The target is a 4-hydroxybenzoyl-CoA thioesterase from Bacteroidota, possibly just one domain of it: MEYIEESISVRARFSEVDAMGVVWHGNYLKYFEDGRERLGECCGMSYMNIASHGFFVPIVKVAIDYKSPITFGENIRITCRLIKSRSAKLIHEYEVWNLETDRISCKGRTEQVFLHAENKELELSYPEFYTEWMNQVDWIEG

The starting design is a 71-residue minibinder: GKISSTVFDDDNNYYIYLYDDDSGDLVKEVIISKKFYSGENFLSAVLDMVEDVEDLDFDELEEQLAEVLSQ

Predicted structure:
């Protein structure tokens, strides 16, 4: 499969942990968002860029596999991949690594669709600007 | 251990939580938008995302999915 990816490293914050001292599962979606934002910034296709062409890209499917916990103050690496798709979807895959334990904490997947911002209609094919961008991307073969 | 499921929804999404029965740990979460998935494509989307889960009671999950769809 063809993809592009970027990574960021962050430290688990006190506000992200539950009463048990581990990162509350709902905060993994925020880690995914951080990964997507980093990737979009690096590849020149941010949500701001998509919005400037009149589209919103809501998430419509999420899957998260929880592998091991993260506790307060631990360093983690978030890797986000954009998977090249023939369907007009943004498909991202994620890995969150606990750098203190050298273990994978979770694996995730999100799918987004293109909506026209003006009328909220689903766009069934890639917008032309997005196809043009994809044709210029230096995709990695996996 | 056996993997059990809990399914619920709010105004915007369906939520599917899979737990290890022995440890009580949350092992998988699936979230599906109500705006873009209904009926058979909802069931298919969930099953595609959990088909790799060993020891999951798929009959129980399908019953739970049918219940939330019938609301």
């Amino acid at each position: 499969m063809e993809y592009i990816e970027e990574s960021i490293s962050v430290r688990a914050r006190f506000s992200e942990v539950d009463a048990m001292g581990v990162v509350w599962h709902g905060n993994y979606l925020k880690y995914f968002e951080d990964g997507r934002e980093r990737l979009g910034e690096c590849c020149g296709m941010s949500y701001m860029n998509i919005a400037s062409h009149g589209f919103f890209v809501p998430i419509v499917k999420v899957a998260i596999d929880y592998k091991s916990p993260i506790t307060f103050g631990e360093n983690i690496r978030i890797t986000c991949r954009l998977i090249k798709s023939r369907s007009a979807k943004l498909i991202h895959e994620y890995e969150v690594w606990n750098l203190e334990t050298d273990r994978i904490s979770c694996k995730g997947r999100t799918e987004q669709v293109f909506l026209h911002a003006e009328n909220k209609e689903l766009e069934l094919s890639y917008p032309e600007f997005y196809t043009e961008w994809m044709n210029q991307v230096d995709w990695i073969e996996g | 251990g056996k993997i059990s499921s809990t399914v619920f929804d709010d105004d915007n999404n369906y939520y599917i939580y899979l737990y290890d029965d022995d440890s009580g740990d949350l092992v998988k979460e699936v979230i599906i938008s109500k705006k873009f998935y209904s009926g058979e494509n909802f069931l298919s989307a969930v099953l595609d995302m959990v088909e790799d889960v060993e020891d999951l009671d798929f009959d129980e999950l399908e019953e739970q999915l049918a219940e939330v769809l019938s609301q």

The site is a target strand running from Val60 to Tyr66. The binder lays its third strand alongside it, with Val27, Glu29, Ile31 and Ser33 making backbone hydrogen bonds to target Tyr66, Ile64, Val62 and Val60, respectively. This stretch of the target mixes nonpolar side chains with two charges, Lys61 and Asp65. Target His25 flanks one end, and at the other binder Phe36 rests on target Pro58, Val60, Val113 and Leu115. All structures and effects described here come from computation, with nothing measured experimentally.

The first mutant changes binder glutamate 29 to lysine and methionine 49 to glycine, and is predicted to weaken binding severely. Originally, Glu29 hydrogen bonds to target His25 and Tyr66, while Met49 reaches from the first helix to target Lys61 and Ala63. The mutant cannot be placed reliably on the target. Reversing a charge could spoil the hydrogen bonds, and glycine removes a packing side chain and tends to destabilize helices, but the two effects can't be separated. The start remains the incumbent, the best design so far and the basis for the next mutant.

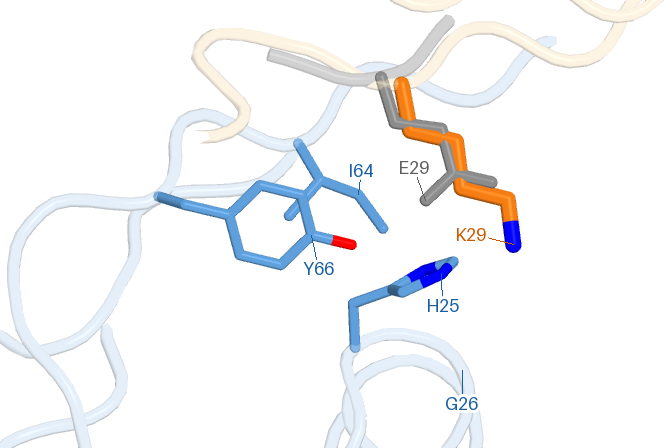
Glutamate 29 to lysine, laid onto the earlier pose near target His25, Gly26, Ile64 and Tyr66, with the old side chain gray, the new one orange and target residues blue. Each close-up shows one of several predicted models, with close polar atoms joined by dashes; the text counts only contacts that most of the models share.

Swapping asparagine 12 to glycine is predicted to weaken binding sharply. Neither residue keeps a contact with the target from this binder loop, yet the binder docks differently. Added loop flexibility might be involved, though the contacts offer no explanation. Asn12 stays.

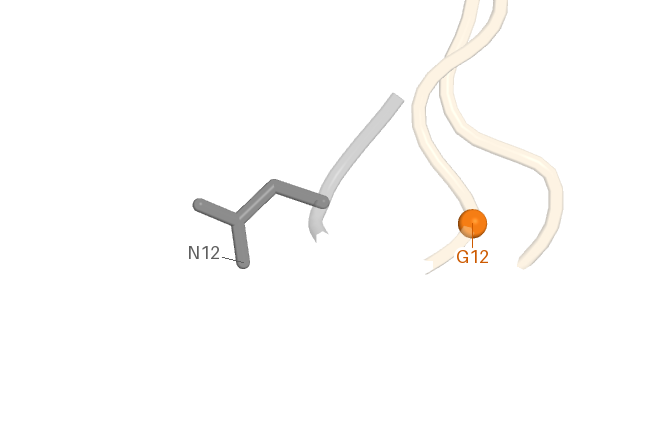
Asparagine 12 to glycine, with the old binder laid onto the new pose and no target residue near enough to draw.

Changing tyrosine 37 to isoleucine is predicted to weaken binding. From the loop after the pairing strand, Tyr37 lies against both target Val60 and Lys61. Isoleucine reaches only Lys61, and binder Ile32 also loses its contact with that lysine. The shorter, branched side chain probably covers this surface less well than a ring, and the swap is dropped.

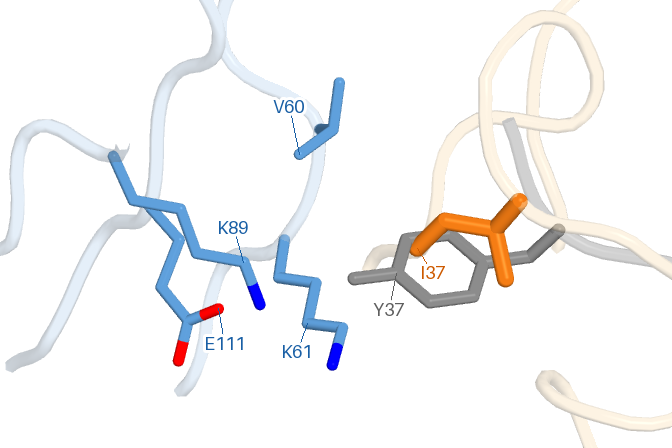
Tyrosine 37 to isoleucine, with target Val60, Lys61, Lys89 and Glu111.

In the binder's first helix, alanine 45 to glutamate is predicted to strengthen binding. Alanine simply sits against target Lys61, whereas glutamate forms a salt bridge with it. Ile32 loses its contact with Lys61 here too, so pairing the lysine's positive charge seems to be worth more than the packing given up. This mutant becomes the incumbent.

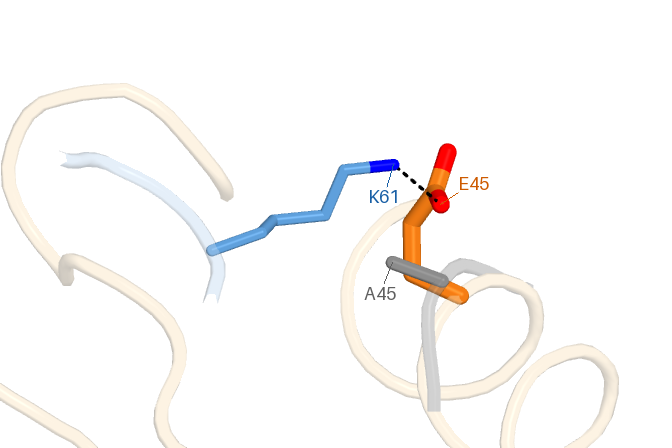
Alanine 45 to glutamate, beside target Lys61.

Combining lysine 28 to methionine with valine 30 to isoleucine is predicted to weaken binding greatly. Both lie on the binder's pairing strand, where Lys28 forms a salt bridge with target Asp65 and Val30 touches target Ala63. The mutant adopts another pose, with Met28 against target Val62 and Ile30 against Tyr66. The charge pair may help hold the strands in register, but this mutant alone can't assign blame. Neither swap is kept.

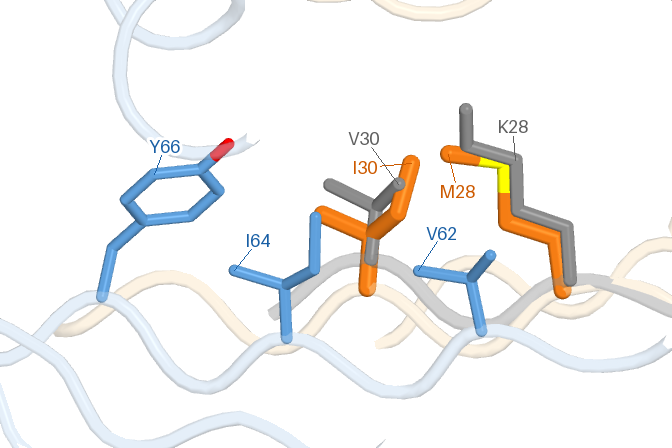
Lysine 28 to methionine and valine 30 to isoleucine, with the old binder laid onto the new pose near target Val62, Ile64 and Tyr66.

Together, serine 33 to asparagine and leucine 43 to valine are predicted to strengthen binding. Asn33 keeps the backbone hydrogen bond and packing that serine has with target Val60. Position 43, in the binder's first helix, has no lasting target contact before or after, and binder Tyr37 actually loses its contact with Val60. These contacts don't account for the gain, and neither swap can be credited alone. Both pass into the new incumbent.

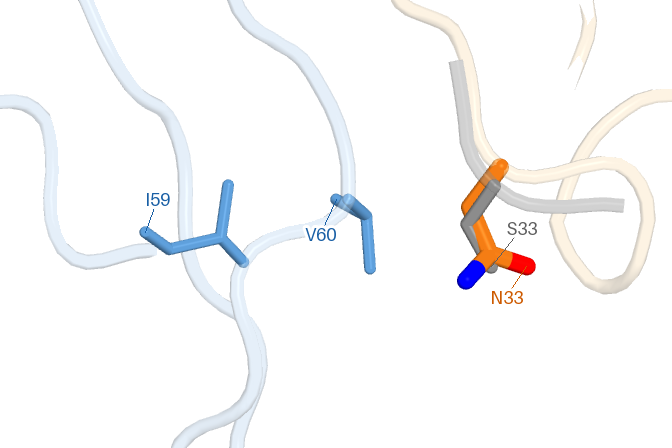
Serine 33 to asparagine, with target Ile59 and Val60.

Aspartate 48 to glutamate is predicted to leave binding about the same. The swap lengthens a side chain on the binder's first helix while preserving its charge, and neither version consistently reaches the target. The incumbent stands.

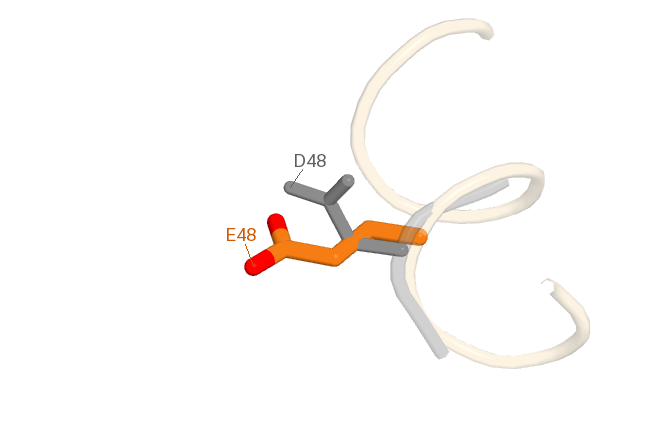
Aspartate 48 to glutamate, with no target residue close enough to show.

On the pairing strand, isoleucine 31 to tryptophan makes little difference to predicted binding. Tryptophan retains the backbone hydrogen bond and packing with target Val62 and extends to target Ile59. Binder Val30 and Ile32 also pick up contacts with target Ala63 and Lys61, respectively. There appears to be room for a large ring, but touching more of the target brings no clear benefit, so Ile31 stays.

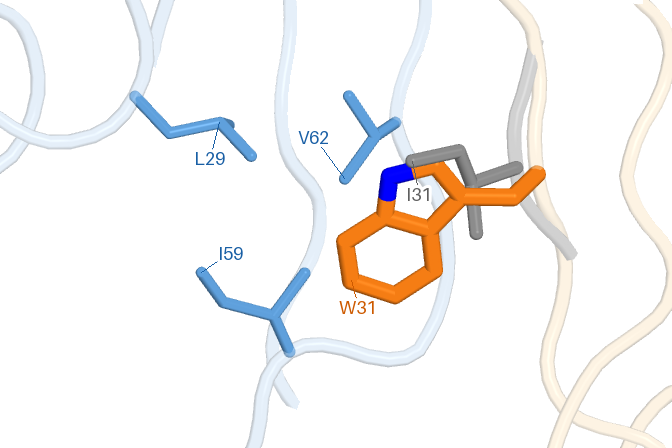
Isoleucine 31 to tryptophan, with target Leu29, Ile59 and Val62.

At the same position, isoleucine 31 to phenylalanine is predicted to weaken binding. Phenylalanine preserves both interactions with target Val62, and binder Val30 and Met49 gain contacts with target Ala63, so the loss has no obvious source in the contacts. One possibility is that both aromatics sacrifice the fit of a beta-branched residue in a strand, and only tryptophan compensates by reaching target Ile59. The incumbent is unchanged.

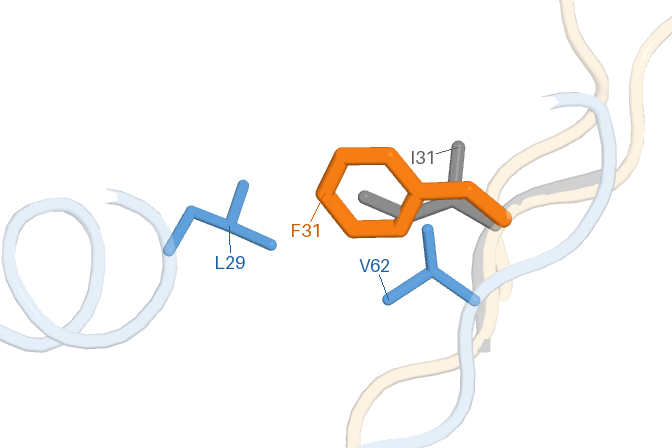
Isoleucine 31 to phenylalanine, with target Leu29 and Val62.

Swapping tyrosine 17 to histidine, on the binder's second strand, is predicted to strengthen binding. Tyrosine presses against target His25, while the smaller histidine only grazes it. Meanwhile, binder Ile32 gains a contact with target Lys61, and Met49 one with target Ala63. Less bulk beside His25 may let the rest of the binder settle more closely against the strand. His17 joins the incumbent.

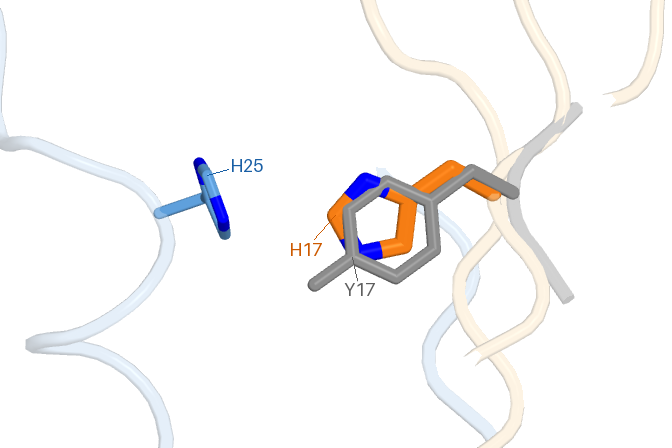
Tyrosine 17 to histidine, beside target His25.

With lysine 35 to arginine, predicted binding is essentially unchanged. In this binder loop, lysine just brushes target Leu115 and Lys120, whereas arginine hydrogen bonds to the Lys120 backbone. Binder Phe36 also gains packing with target Leu122, and Glu45 with target Lys61. A hydrogen bond between loops may earn little because water competes for both partners. The swap is not carried forward.

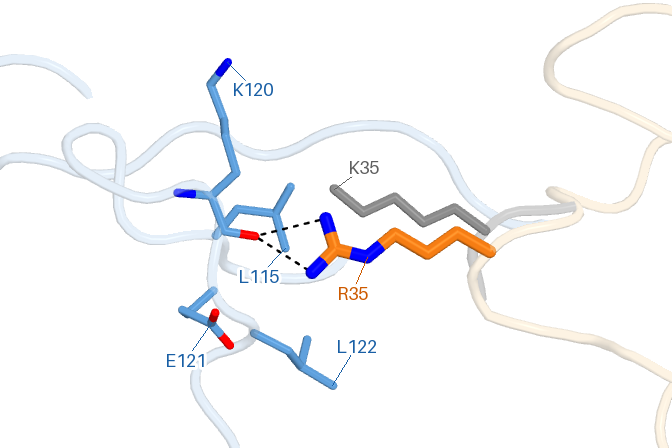
Lysine 35 to arginine, with target Leu115, Lys120, Glu121 and Leu122.

The mutant pairing isoleucine 31 to threonine with methionine 49 to tryptophan is predicted to weaken binding. Thr31 holds the backbone hydrogen bond to target Val62 but loses the packing. Trp49 still meets target Ala63, but trades target Lys61 for Arg109, and binder Ile32 comes off Lys61 as well. New contacts from binder Glu29 to target Ile64 and Tyr66, and from Phe36 to target Leu122, don't rescue it. Reduced nonpolar cover over Val62 and Lys61 is a plausible cause, though either swap could be responsible. Both are discarded.

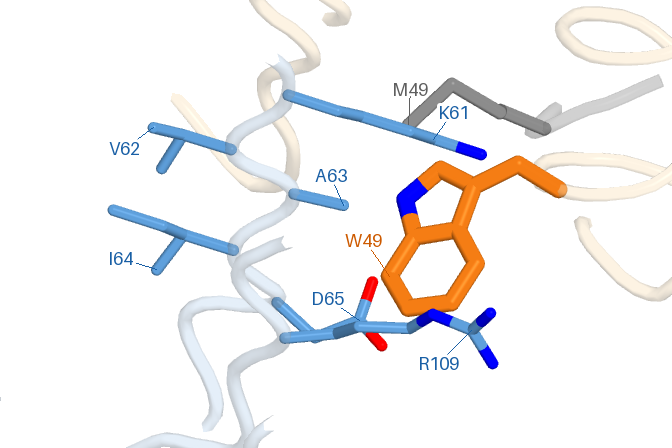
Methionine 49 to tryptophan, with target Lys61 through Asp65 and Arg109.

Glutamate 60 to valine, in the binder's second helix, is predicted to have no appreciable effect on binding. The chemical change is considerable, but neither side chain has a stable contact with the target, which probably explains the indifference. The incumbent keeps Glu60.

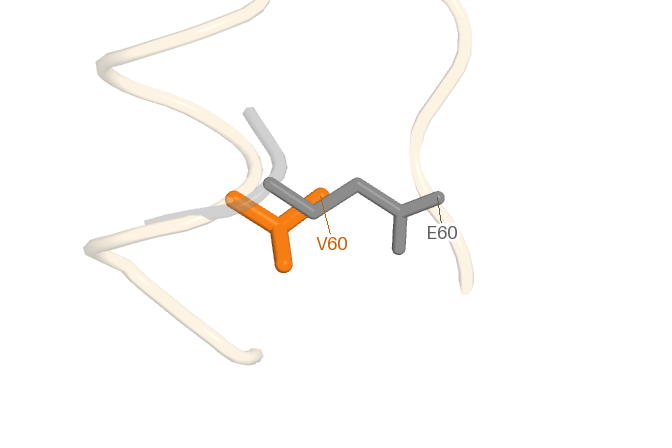
Binder glutamate 60 to valine, with no target residue within drawing range.

Changing isoleucine 32 to lysine is predicted to weaken binding drastically. Ile32 lies against target Lys61, whose long hydrocarbon stem suits a nonpolar neighbor. Lysine instead brings a positive charge close to that residue, and binder Phe36 loses its contact with target Val113. Repulsion is the likely cause, consistent with the earlier gain from offering Lys61 a glutamate. Ile32 stays.

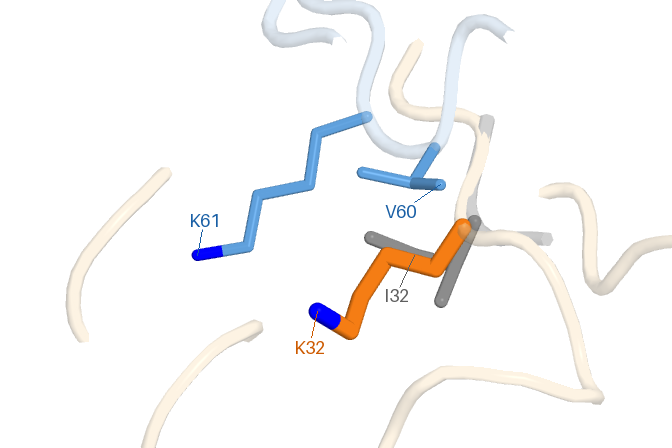
Isoleucine 32 to lysine, with target Val60 and Lys61.

On the binder's first strand, threonine 6 to valine is predicted to leave binding much as it is. The two side chains have similar shapes, and neither engages the target steadily. The contact between binder Ile32 and target Lys61 disappears without evident cost, suggesting that lysine at position 32 hurts more through its charge than through lost packing. The incumbent holds.

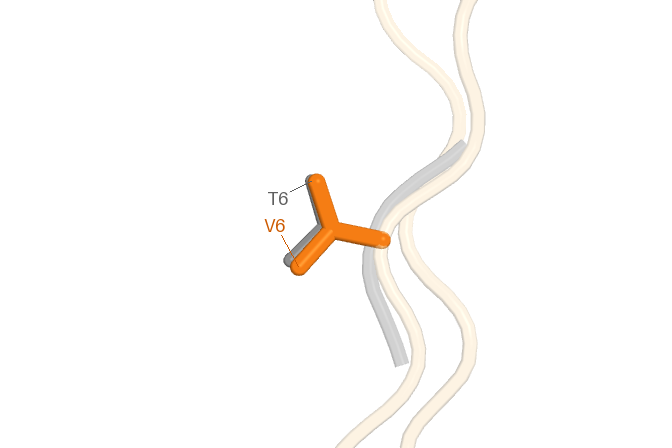
Threonine 6 to valine, with no target residue near enough to appear.

On its own, lysine 28 to methionine is predicted to weaken binding. Lys28 both lies against target Asp65 and pairs with its charge. Methionine, similar in length but neutral, makes only glancing contacts with target Ala63, Ile64 and Tyr66. This supports a real contribution from the salt bridge, and Lys28 stays. The loss is smaller than when valine 30 to isoleucine comes with it, although the incumbent differs between the two comparisons.

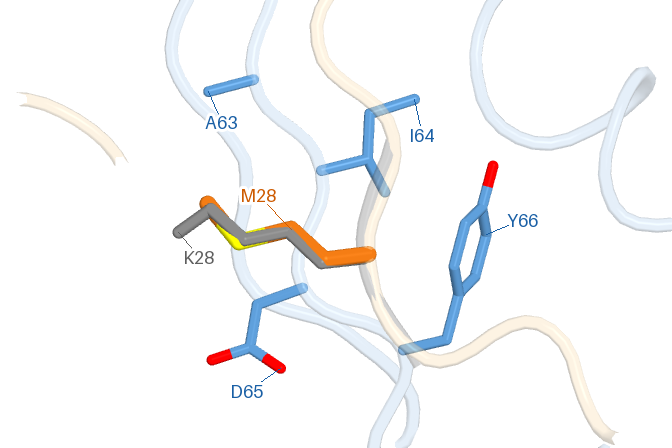
Lysine 28 to methionine, with target Ala63, Ile64, Asp65 and Tyr66.

The best design overall carries tyrosine 17 to histidine, serine 33 to asparagine, leucine 43 to valine and alanine 45 to glutamate: GKISSTVFDDDNNYYIHLYDDDSGDLVKEVIINKKFYSGENFVSEVLDMVEDVEDLDFDELEEQLAEVLSQ

Together, these swaps are predicted to strengthen binding greatly over the start, and the interface is modelled with confidence. In this model, binder Asn33 also hydrogen bonds to the backbone of target Ile59, and Tyr37 touches both target Val60 and Lys61.

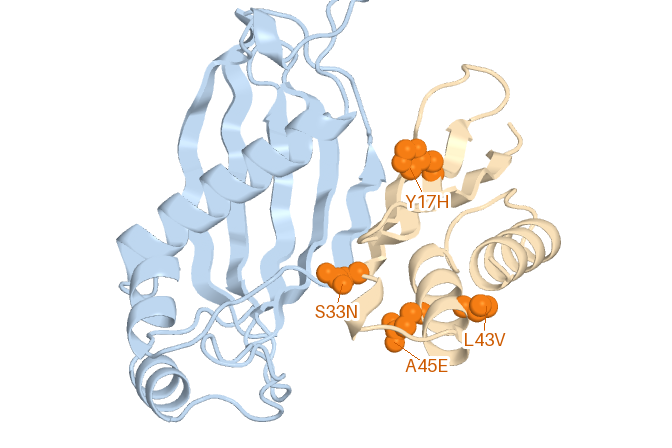
The whole final complex, with the target pale blue, the binder pale orange and side chains that differ from the start as orange spheres.

For this target, the predictions favor a binder strand that pairs with target Val60 through Tyr66, using the backbone at binder positions 27, 29, 31 and 33. They also favor an opposite charge for each charged residue on that target strand: binder Lys28 for Asp65, and binder Glu45 for Lys61. Around Lys61, the preferred design supplies uncharged packing from Ile32, Tyr37 and Met49. Isoleucine suits binder position 31, over target Val62, with tryptophan tolerated. Binder Phe36 covers target Val60, Val113 and Leu115, though no mutant tests it. Near target His25, histidine is preferred to tyrosine at binder position 17, while Asn33 and Val43 are supported only as a pair.

The predictions argue against a positive charge at binder position 32, neutralizing Lys28, isoleucine at 37, phenylalanine at 31 and glycine at 12, even though that last position has no steady target contact. Extra contacts alone are a poor guide here, and the clearest predicted benefit comes from matching the target's charges while keeping the strands paired.